# Fitting an antibody to a bacterial antidote protein

A phenylalanine in a loop near the N terminus marks this site on the target, a putative addiction module antidote protein from bacteria. Neighboring helices add tyrosines and glutamates. The binder is an antibody Fv, numbered sequentially along each chain.

Target sequence: MPIMTNPFDPADYLTDEESRAEYLRLSFESGDAAEIAEGLGTVARALGMSRIATDAHLSRPALYRALARDGNPSLDTILRVIKALDLQLTVRPAQRQSEPAS

Starting design: VH: QVQLVQSGAEVKKPGASVKVSCKASGYSLTDVFFNWMRQAPGQGLEWMGWIRLSDGKTKYADKFQGRVTFTLDTSISTAYMELSRLRSDDTAVYYCARFDLHYETLVYWGQGTLVTVSS VL: DVVMTQSPLSLPVTLGQPASISCRSSQSLVSSDGYTLLHWYLQKPGQSPQLLIYKASRRFSGVPDRFSGSGSGTDFTLKISRVEAEDVGVYYCMQTITRSLTFGQGTKLEIK

Computed backbone of the complex, before any changes:
């Protein structure tokens, strides 16, 4: 190997619950399904793909494929992964603050 | 939302040192490095190095190795860049920026600090 | 270090016309996970650089859709579909595939 590089992997820095949750918040805030799948994959790698696959009731190959950028996971798969990550999805209103609809 | 506020402009003589501060307000759990860049008048951006927030580990660009030191004061969310043995070609605007883990790049930048080195 | 080479270095453009800026890296910017770690910044006159495009093609929040990025591997392009007066400034590509970040030389966009 002629060149020594230290490739950056975000998973190496996701060492606590709060950083993992914030990483995913940014992924979901993108509104892009590919970016959301990637974000879930990155956090799953940080915690261990085998453990997350087991807890989500998926094989490891199925989990890797689902959480790739082009994986397009079903909502059921996403919810299983979120539960396996010890996270909860919530929603809040979008920012439209002129007049409330009533 | 993170805001980075840098210390004010400085005028130095050749051979002196300068220490620029960069204070973060609003904290992001996905920011992992303070990075330092500089930009000489009319020139491009030049990366000087980073300091890791978690443990203070540093990496310096080869050009600055031996002349630059990065430090942190975590109690006030402030990073410092000190450049020693200043020369006239160190005249530049110095920027801090935070590397975000999600974007995998520099997102939040300070306003810049002009350091002028003249005899 | 990864060398980033931009062209052109000076880009006069007629208002309302398209603009295109090229960036080439001395090595692949594709990570082992398939991300392309090439980013584009705009530095408007008198301002700090601001992020436009991250990971080659993803627009940062608030960036108008007339900006687009493309490319992979070692060849990258930033396009502005119709240049506006507020687009004046210096555009930089930058890589984060290594922990030693490097910028291109910059492309100064001016209105003719």
């Amino acid at each position: 190997m002629p060149i020594m590089t230290n490739p950056f992997d975000p998973a190496d820095y996701l060492t606590d619950e709060e950083s993992r949750a914030e990483y995913l918040r940014l992924s979901f805030e993108s509104g892009d399904a590919a970016e959301i799948a990637e974000g879930l994959g990155t956090v799953a790698r940080a915690l261990g793909m085998s453990r997350i696959a087991t807890d989500a009731h998926l094989s490891r190959p199925a989990l890797y494929r689902a959480l790739a950028r082009d994986g397009n996971p079903s909502l059921d798969t996403i919810l299983r992964v979120i539960k396996a990550l010890d996270l909860q999805l919530t929603v809040r209103p979008a920012q439209r603050q002129s007049e409330p609809a009533s | 939302q993170v805001q980075l506020v840098q210390s004010g402009a400085e005028v130095k003589k050749p051979g002196a040192s300068v220490k620029v501060s960069c204070k973060a307000s609003g904290y992001s759990l996905t920011d992992v490095f303070f990075n330092w860049m500089r930009q000489a008048p009319g020139q491009g951006l030049e990366w000087m190095g980073w300091i890791r927030l978690s443990d203070g580990k540093t990496k310096y660009a080869d050009k600055f190795q031996g002349r630059v030191t990065f430090t942190l004061d975590t109690s006030i969310s402030t990073a410092y860049m000190e450049l020693s043995r200043l020369r006239s070609d160190d005249t530049a605007v110095y920027y801090c920026a935070r590397f975000d883990l999600h974007y995998e790049t520099l997102v939040y930048w300070g306003q810049g600090t002009l350091v002028t080195v003249s005899s | 270090d990864v060398v980033m080479t931009q062209s052109p270095l000076s880009l006069p453009v007629t208002l309302g016309q398209p603009a295109s800026i090229s960036c080439r890296s001395s090595q692949s910017l594709v990570s082992s996970d398939g991300y392309t770690l090439l980013h584009w910044y705009l530095q408007k006159p008198g301002q700090s650089p601001q992020l436009l495009i991250y990971k080659a093609s993803r627009r940062f929040s608030g960036v108008p859709d007339r900006f687009s990025g493309s490319g992979s591997g070692t060849d990258f392009t930033l396009k502005i579909s119709r240049v506006e007066a507020e687009d004046v400034g210096v555009y930089y590509c930058m890589q984060t595939i290594t922990r030693s970040l490097t910028f291109g030389q910059g492309t100064k966009l001016e209105i003719k």

All structures and binding changes here are computed, with none measured in the lab. Each round makes substitutions in the parent, the best design so far.

## Round 1

Does heavy L101->R + light R99->T improve or worsen binding? It worsens predicted binding. In the parent, heavy L101 in CDR-H3 nestles among target F8, P10, Y13, L14 and Y23, while light R99 in CDR-L3 rests on target N6. The variant cannot be placed reliably on the target. Burying a charge in that hydrophobic patch is a plausible cause, but neither substitution is tested alone.

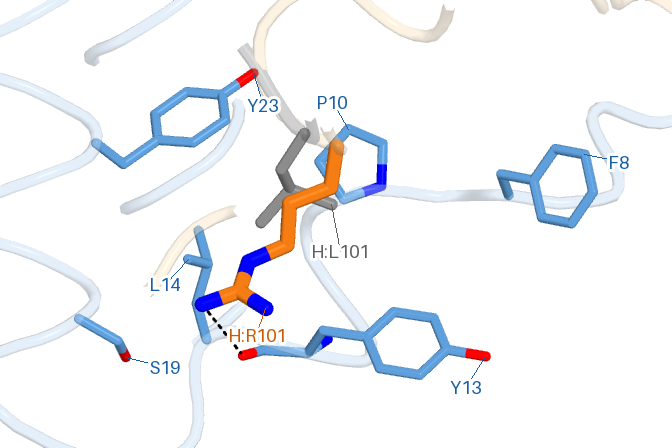
Heavy L101->R, with the old side chain gray, the new one orange, and target F8, P10, Y13, L14, S19 and Y23 blue. Throughout, dashed lines are the polar contacts of just the one model drawn; a bond that most other predictions lack is treated as absent in the text.

## Round 2

Would heavy L29->T give me a better binder? No, the prediction is an equivalent one, so the parent stays. In CDR-H1, leucine lies against target E18 and E22. Threonine touches target E18 and S19 and hydrogen-bonds to the E18 backbone, while heavy F33 loses contact with target Y13. The gains and losses may cancel.

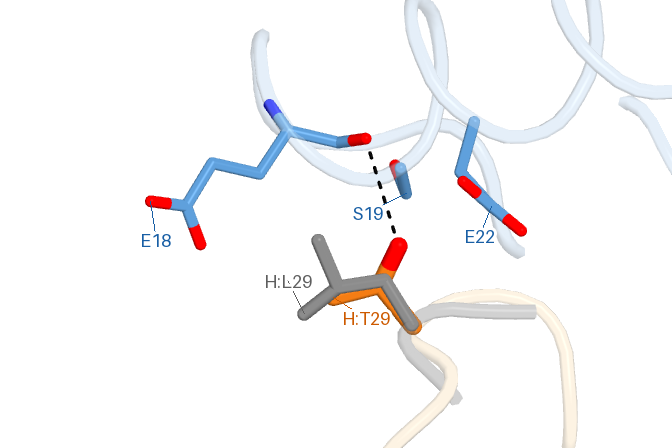
Heavy L29->T beside target E18, S19 and E22.

## Round 3

Should I expect heavy L101->F + light R58->L to boost binding? No, expect a decline. The variant's binding geometry is uncertain, leaving only the old contacts as clues. Light R58 in CDR-L2, though close to target R69, forms salt bridges with target E35 and E38 that leucine cannot make. Phenylalanine may also crowd the patch around heavy position 101. Either could be responsible.

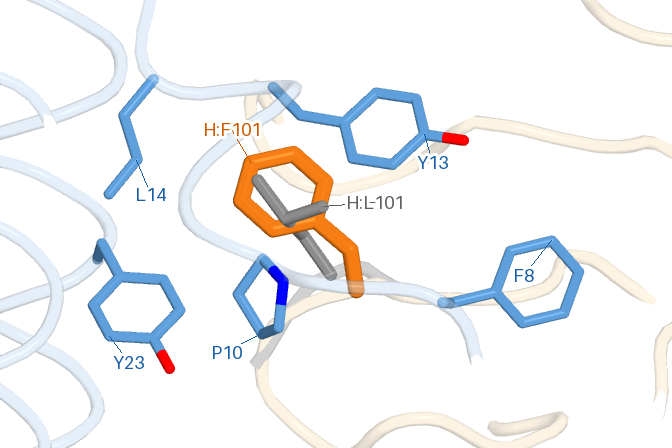
Heavy L101->F among target F8, P10, Y13, L14 and Y23.

## Round 4

Does light Y54->E help or harm binding? It is predicted to harm it. This framework tyrosine hydrogen-bonds to target E35. No dependable arrangement emerges for the variant, but glutamate would replace a hydrogen-bond donor with a negative charge that probably repels E35.

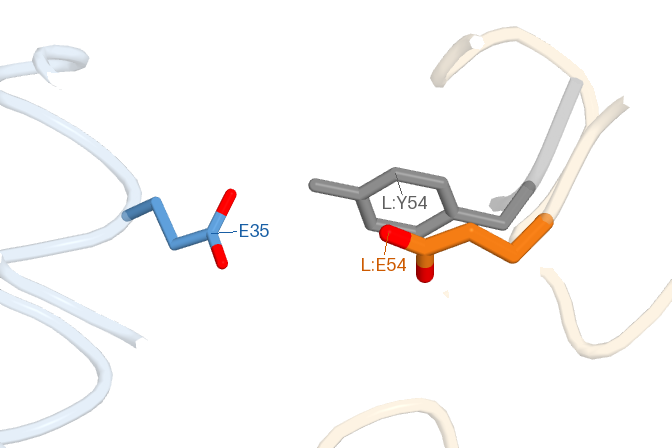
Light Y54->E beside target E35.

## Round 5

Would ordering heavy T30->A get me a better binder? No, a worse one is predicted. Heavy T30 in CDR-H1 sits against target E22 and Y23. Alanine is probably too small to maintain that packing, although the modelled complex is too uncertain to confirm this.

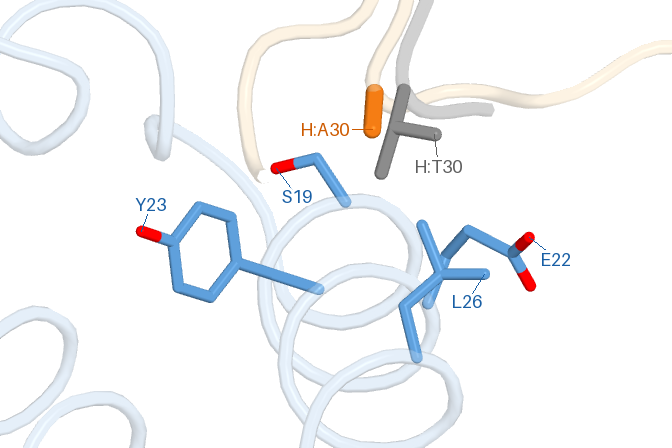
Heavy T30->A near target S19, E22, Y23 and L26.

## Round 6

Should I expect a boost from light T98->L? No, expect no real change, and the parent is kept. Threonine at this CDR-L3 position only grazes target T5, and leucine merely brushes target T5 and N6. So near the rim, a larger hydrophobic group seems to have little to bury.

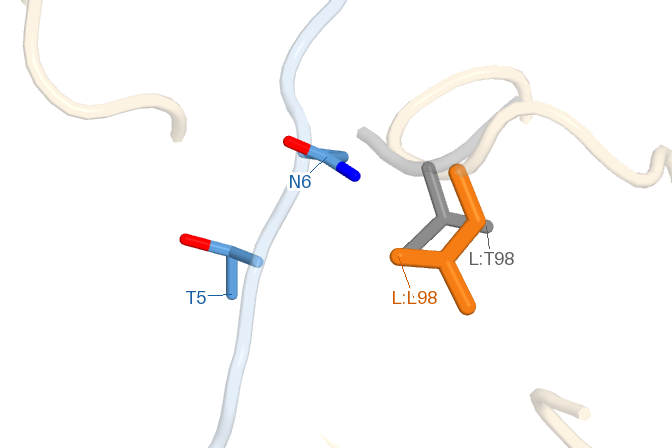
Light T98->L near target T5 and N6.

## Round 7

Does heavy L101->I improve or worsen binding? It greatly improves predicted binding, and this variant becomes the parent. Isoleucine keeps leucine's contacts with target F8, P10, Y13 and Y23 but lets go of L14. Elsewhere, heavy E104 gains a hydrogen bond to target N6, light S31 meets that same residue, and heavy L29 reaches target S19. Heavy H102 stops packing against target S27, and light D33 loses its salt bridge to target R45.

Isoleucine branches closer to the backbone than leucine, which may seat CDR-H3 better in the hydrophobic patch. The contacts alone do not explain so large a gain.

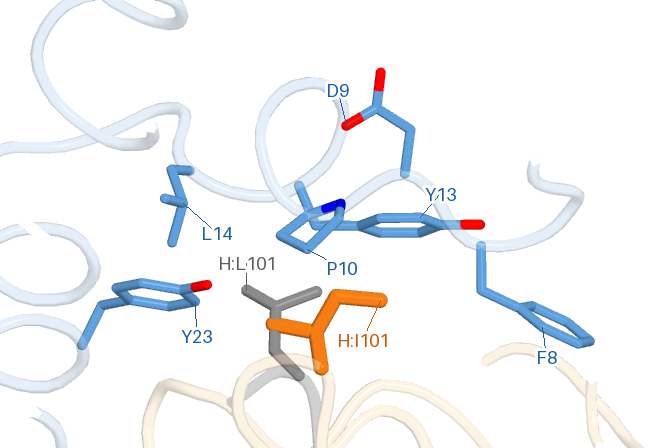
Heavy L101->I among target F8, D9, P10, Y13, L14 and Y23.

## Round 8

Would light D33->Y + light R99->E give me a better binder than I have now? Yes, a better one is predicted, and both substitutions carry forward. In CDR-L1, aspartate sits near the like-charged target D9, whereas tyrosine lies against target D9 and R45. Light position 99 touches target P7 both before and after. Heavy W50 gains contact with target F8, while heavy L29 leaves target S19 and light S32 loses a backbone hydrogen bond to target M4.

Replacing repulsion with aromatic packing is a reasonable explanation, but the credit belongs to the pair.

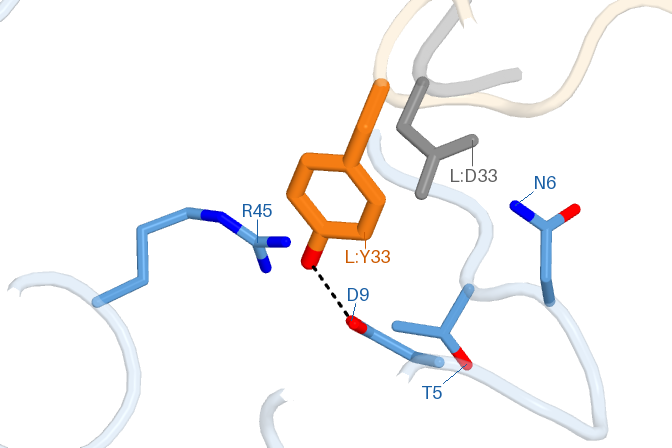
Light D33->Y near target T5, N6, D9 and R45.

## Round 9

Should I expect light Y35->I to boost binding? Yes, a boost is predicted, making this the new parent. The CDR-L1 tyrosine rests on target E38 and hydrogen-bonds to target T42. Isoleucine retains only the E38 contact. A smaller side chain may fit more easily against this helix, but no new contact accounts for the gain.

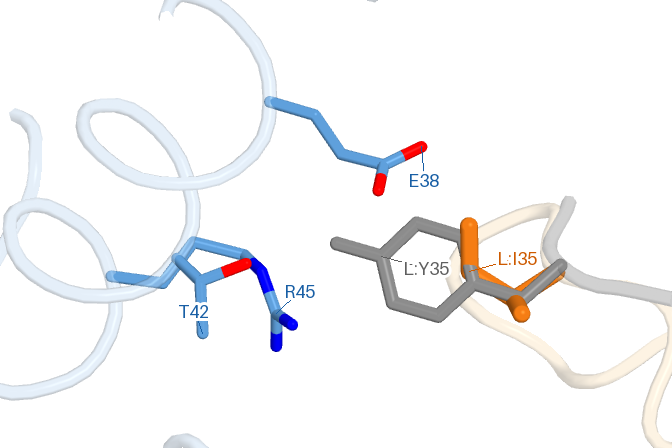
Light Y35->I beside target E38, T42 and R45.

## Round 10

Does heavy H102->M strengthen or weaken binding? It weakens modelled binding. Both side chains lie against target Y23 and L26, but only the CDR-H3 histidine hydrogen-bonds to the backbone and side chain of target S27. With methionine, heavy T30 also leaves target E22 and Y23, and heavy I101 trades target F8 for L14. The polar ring seems to help hold the neighboring loops in place.

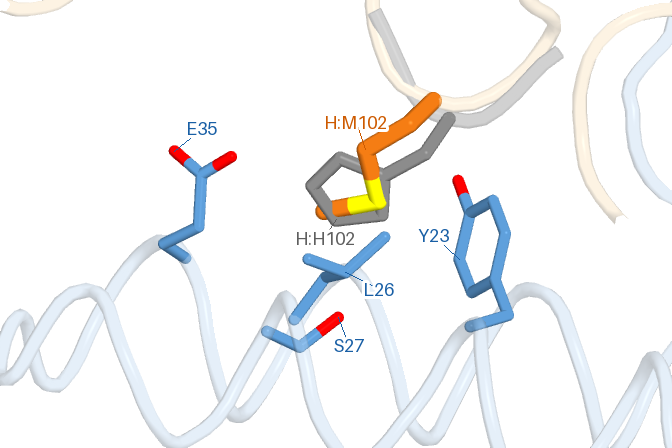
Heavy H102->M near target Y23, L26, S27 and E35.

## Round 11

Would ordering heavy T30->F + light S32->Q get me a better binder? No, the computed result is worse. Phenylalanine extends threonine's contacts to target S19 and L26, but in CDR-L1 glutamine gives up serine's hydrogen bond to target N6 and only skims target M4 and T5.

Gains elsewhere include a salt bridge from light K55 to target E38. However, heavy I101 leaves target F8, light Y33 leaves target N6, and heavy H102 loses its bond to the target S27 backbone. The bulky ring may shift the interface, or the serine's bond may matter; this round cannot separate them.

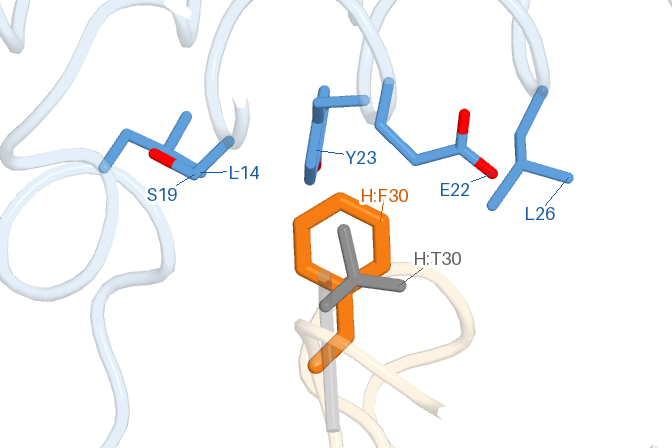
Heavy T30->F near target L14, S19, E22, Y23 and L26.

## Round 12

Should I expect a boost from heavy L29->K? No, expect about the same binding, so the parent stands. Lysine preserves the contacts with target E18 and E22, reaches S19 and forms a salt bridge with E18. An ion pair competing with water often adds little, which may be the case here.

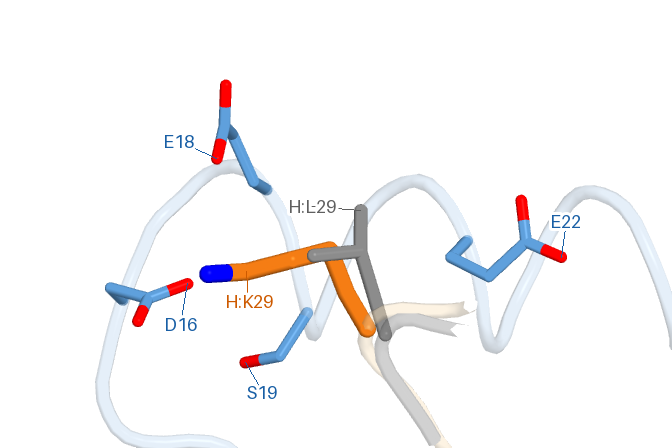
Heavy L29->K beside target D16, E18, S19 and E22.

## Round 13

Does heavy I101->L + light S31->D improve or worsen binding? It worsens it in the prediction. Leucine picks up target L14 but loses F8. In CDR-L1, aspartate turns serine's glancing contact with target N6 into packing and a hydrogen bond. Heavy H102 gains a bond to target E35, while light Y33 leaves target P10. Given round 7, the return to leucine is the likelier cause, though aspartate's own effect is unknown.

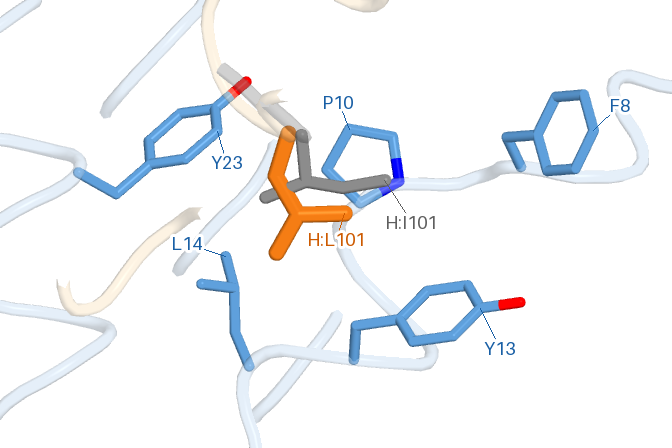
Heavy I101->L among target F8, P10, Y13, L14 and Y23.

## Round 14

Would heavy Y103->W give me a better binder? No, an equivalent one is expected, and it is not adopted. This CDR-H3 tyrosine hardly reaches target L26, whereas tryptophan packs against it. Among other shifts, heavy I101 exchanges target F8 for L14, and light I35 leaves target E38. The larger ring appears to redistribute contact without a net benefit.

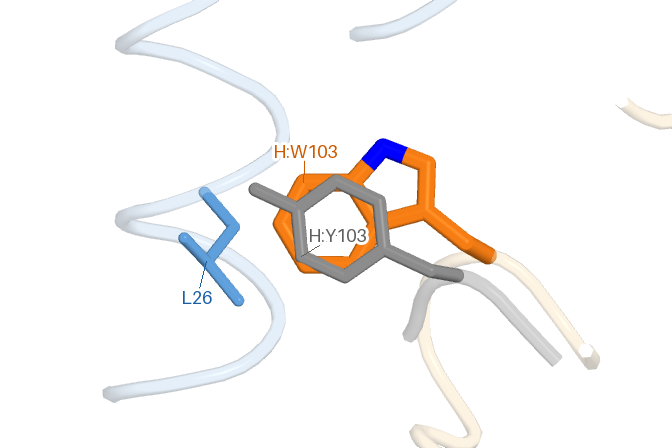
Heavy Y103->W beside target L26.

## Round 15

Should I expect heavy I101->L alone to boost binding? No, expect a decline. Leucine keeps target P10, Y13 and Y23 but loses F8, while heavy H102 gains packing against target S27 and light R58 against target R69. This supports the preference for isoleucine seen in round 7. Side-chain shape probably matters beyond the F8 contact, since leucine touches F8 in the starting design and round 14 loses that contact without a clear cost.

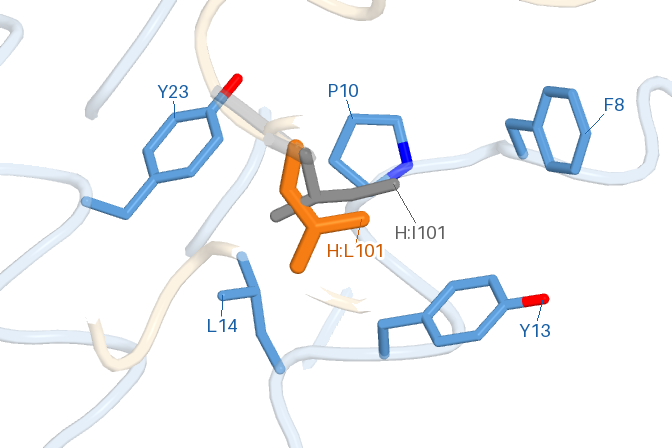
Heavy I101->L with target F8, P10, Y13, L14 and Y23.

## What this target wants

The best design comes from round 9 and carries heavy L101->I + light D33->Y + light Y35->I + light R99->E. Its predicted binding is far better than the start's, and its interface is modelled with confidence.

Final design: VH: QVQLVQSGAEVKKPGASVKVSCKASGYSLTDVFFNWMRQAPGQGLEWMGWIRLSDGKTKYADKFQGRVTFTLDTSISTAYMELSRLRSDDTAVYYCARFDIHYETLVYWGQGTLVTVSS VL: DVVMTQSPLSLPVTLGQPASISCRSSQSLVSSYGITLLHWYLQKPGQSPQLLIYKASRRFSGVPDRFSGSGSGTDFTLKISRVEAEDVGVYYCMQTITESLTFGQGTKLEIK

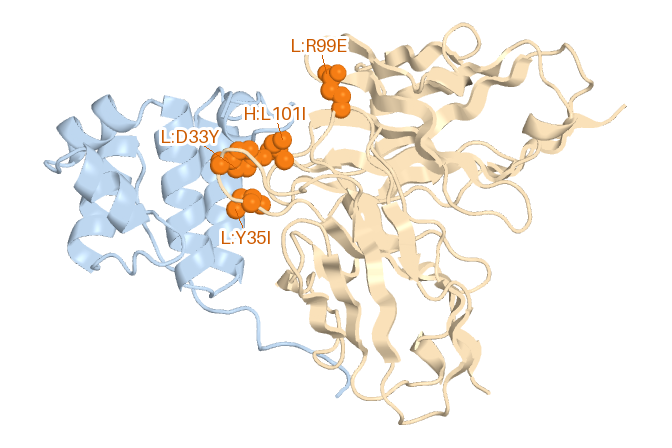
The final complex, with the target pale blue, the binder pale orange and the side chains that differ from the start as orange spheres.

The predictions favor a hydrophobic center around target F8, which meets heavy F33, W50, F99 and I101 and light L101. At heavy 101, which also faces target P10, Y13 and Y23, they prefer isoleucine to leucine. Arginine and phenylalanine there appear only in losing pairs.

Around that center, they favor polar partners: heavy H102 for target S27, light Y54 for target E35, and probably light R58 for target E35 and E38. Threonine is the best-ranked residue tried at heavy 30, against target E22 and Y23. Isoleucine is preferred at light 35, beside target E38, and light Y33, against target D9 and R45, is favored together with light E99.

The predictions argue against placing an acid opposite target E35, trimming heavy T30 to alanine, or giving up the hydrogen bonds of heavy H102. Heavy 29, heavy 103 and light 98 tolerate the substitutions tried, but extra contact there brings no clear predicted gain.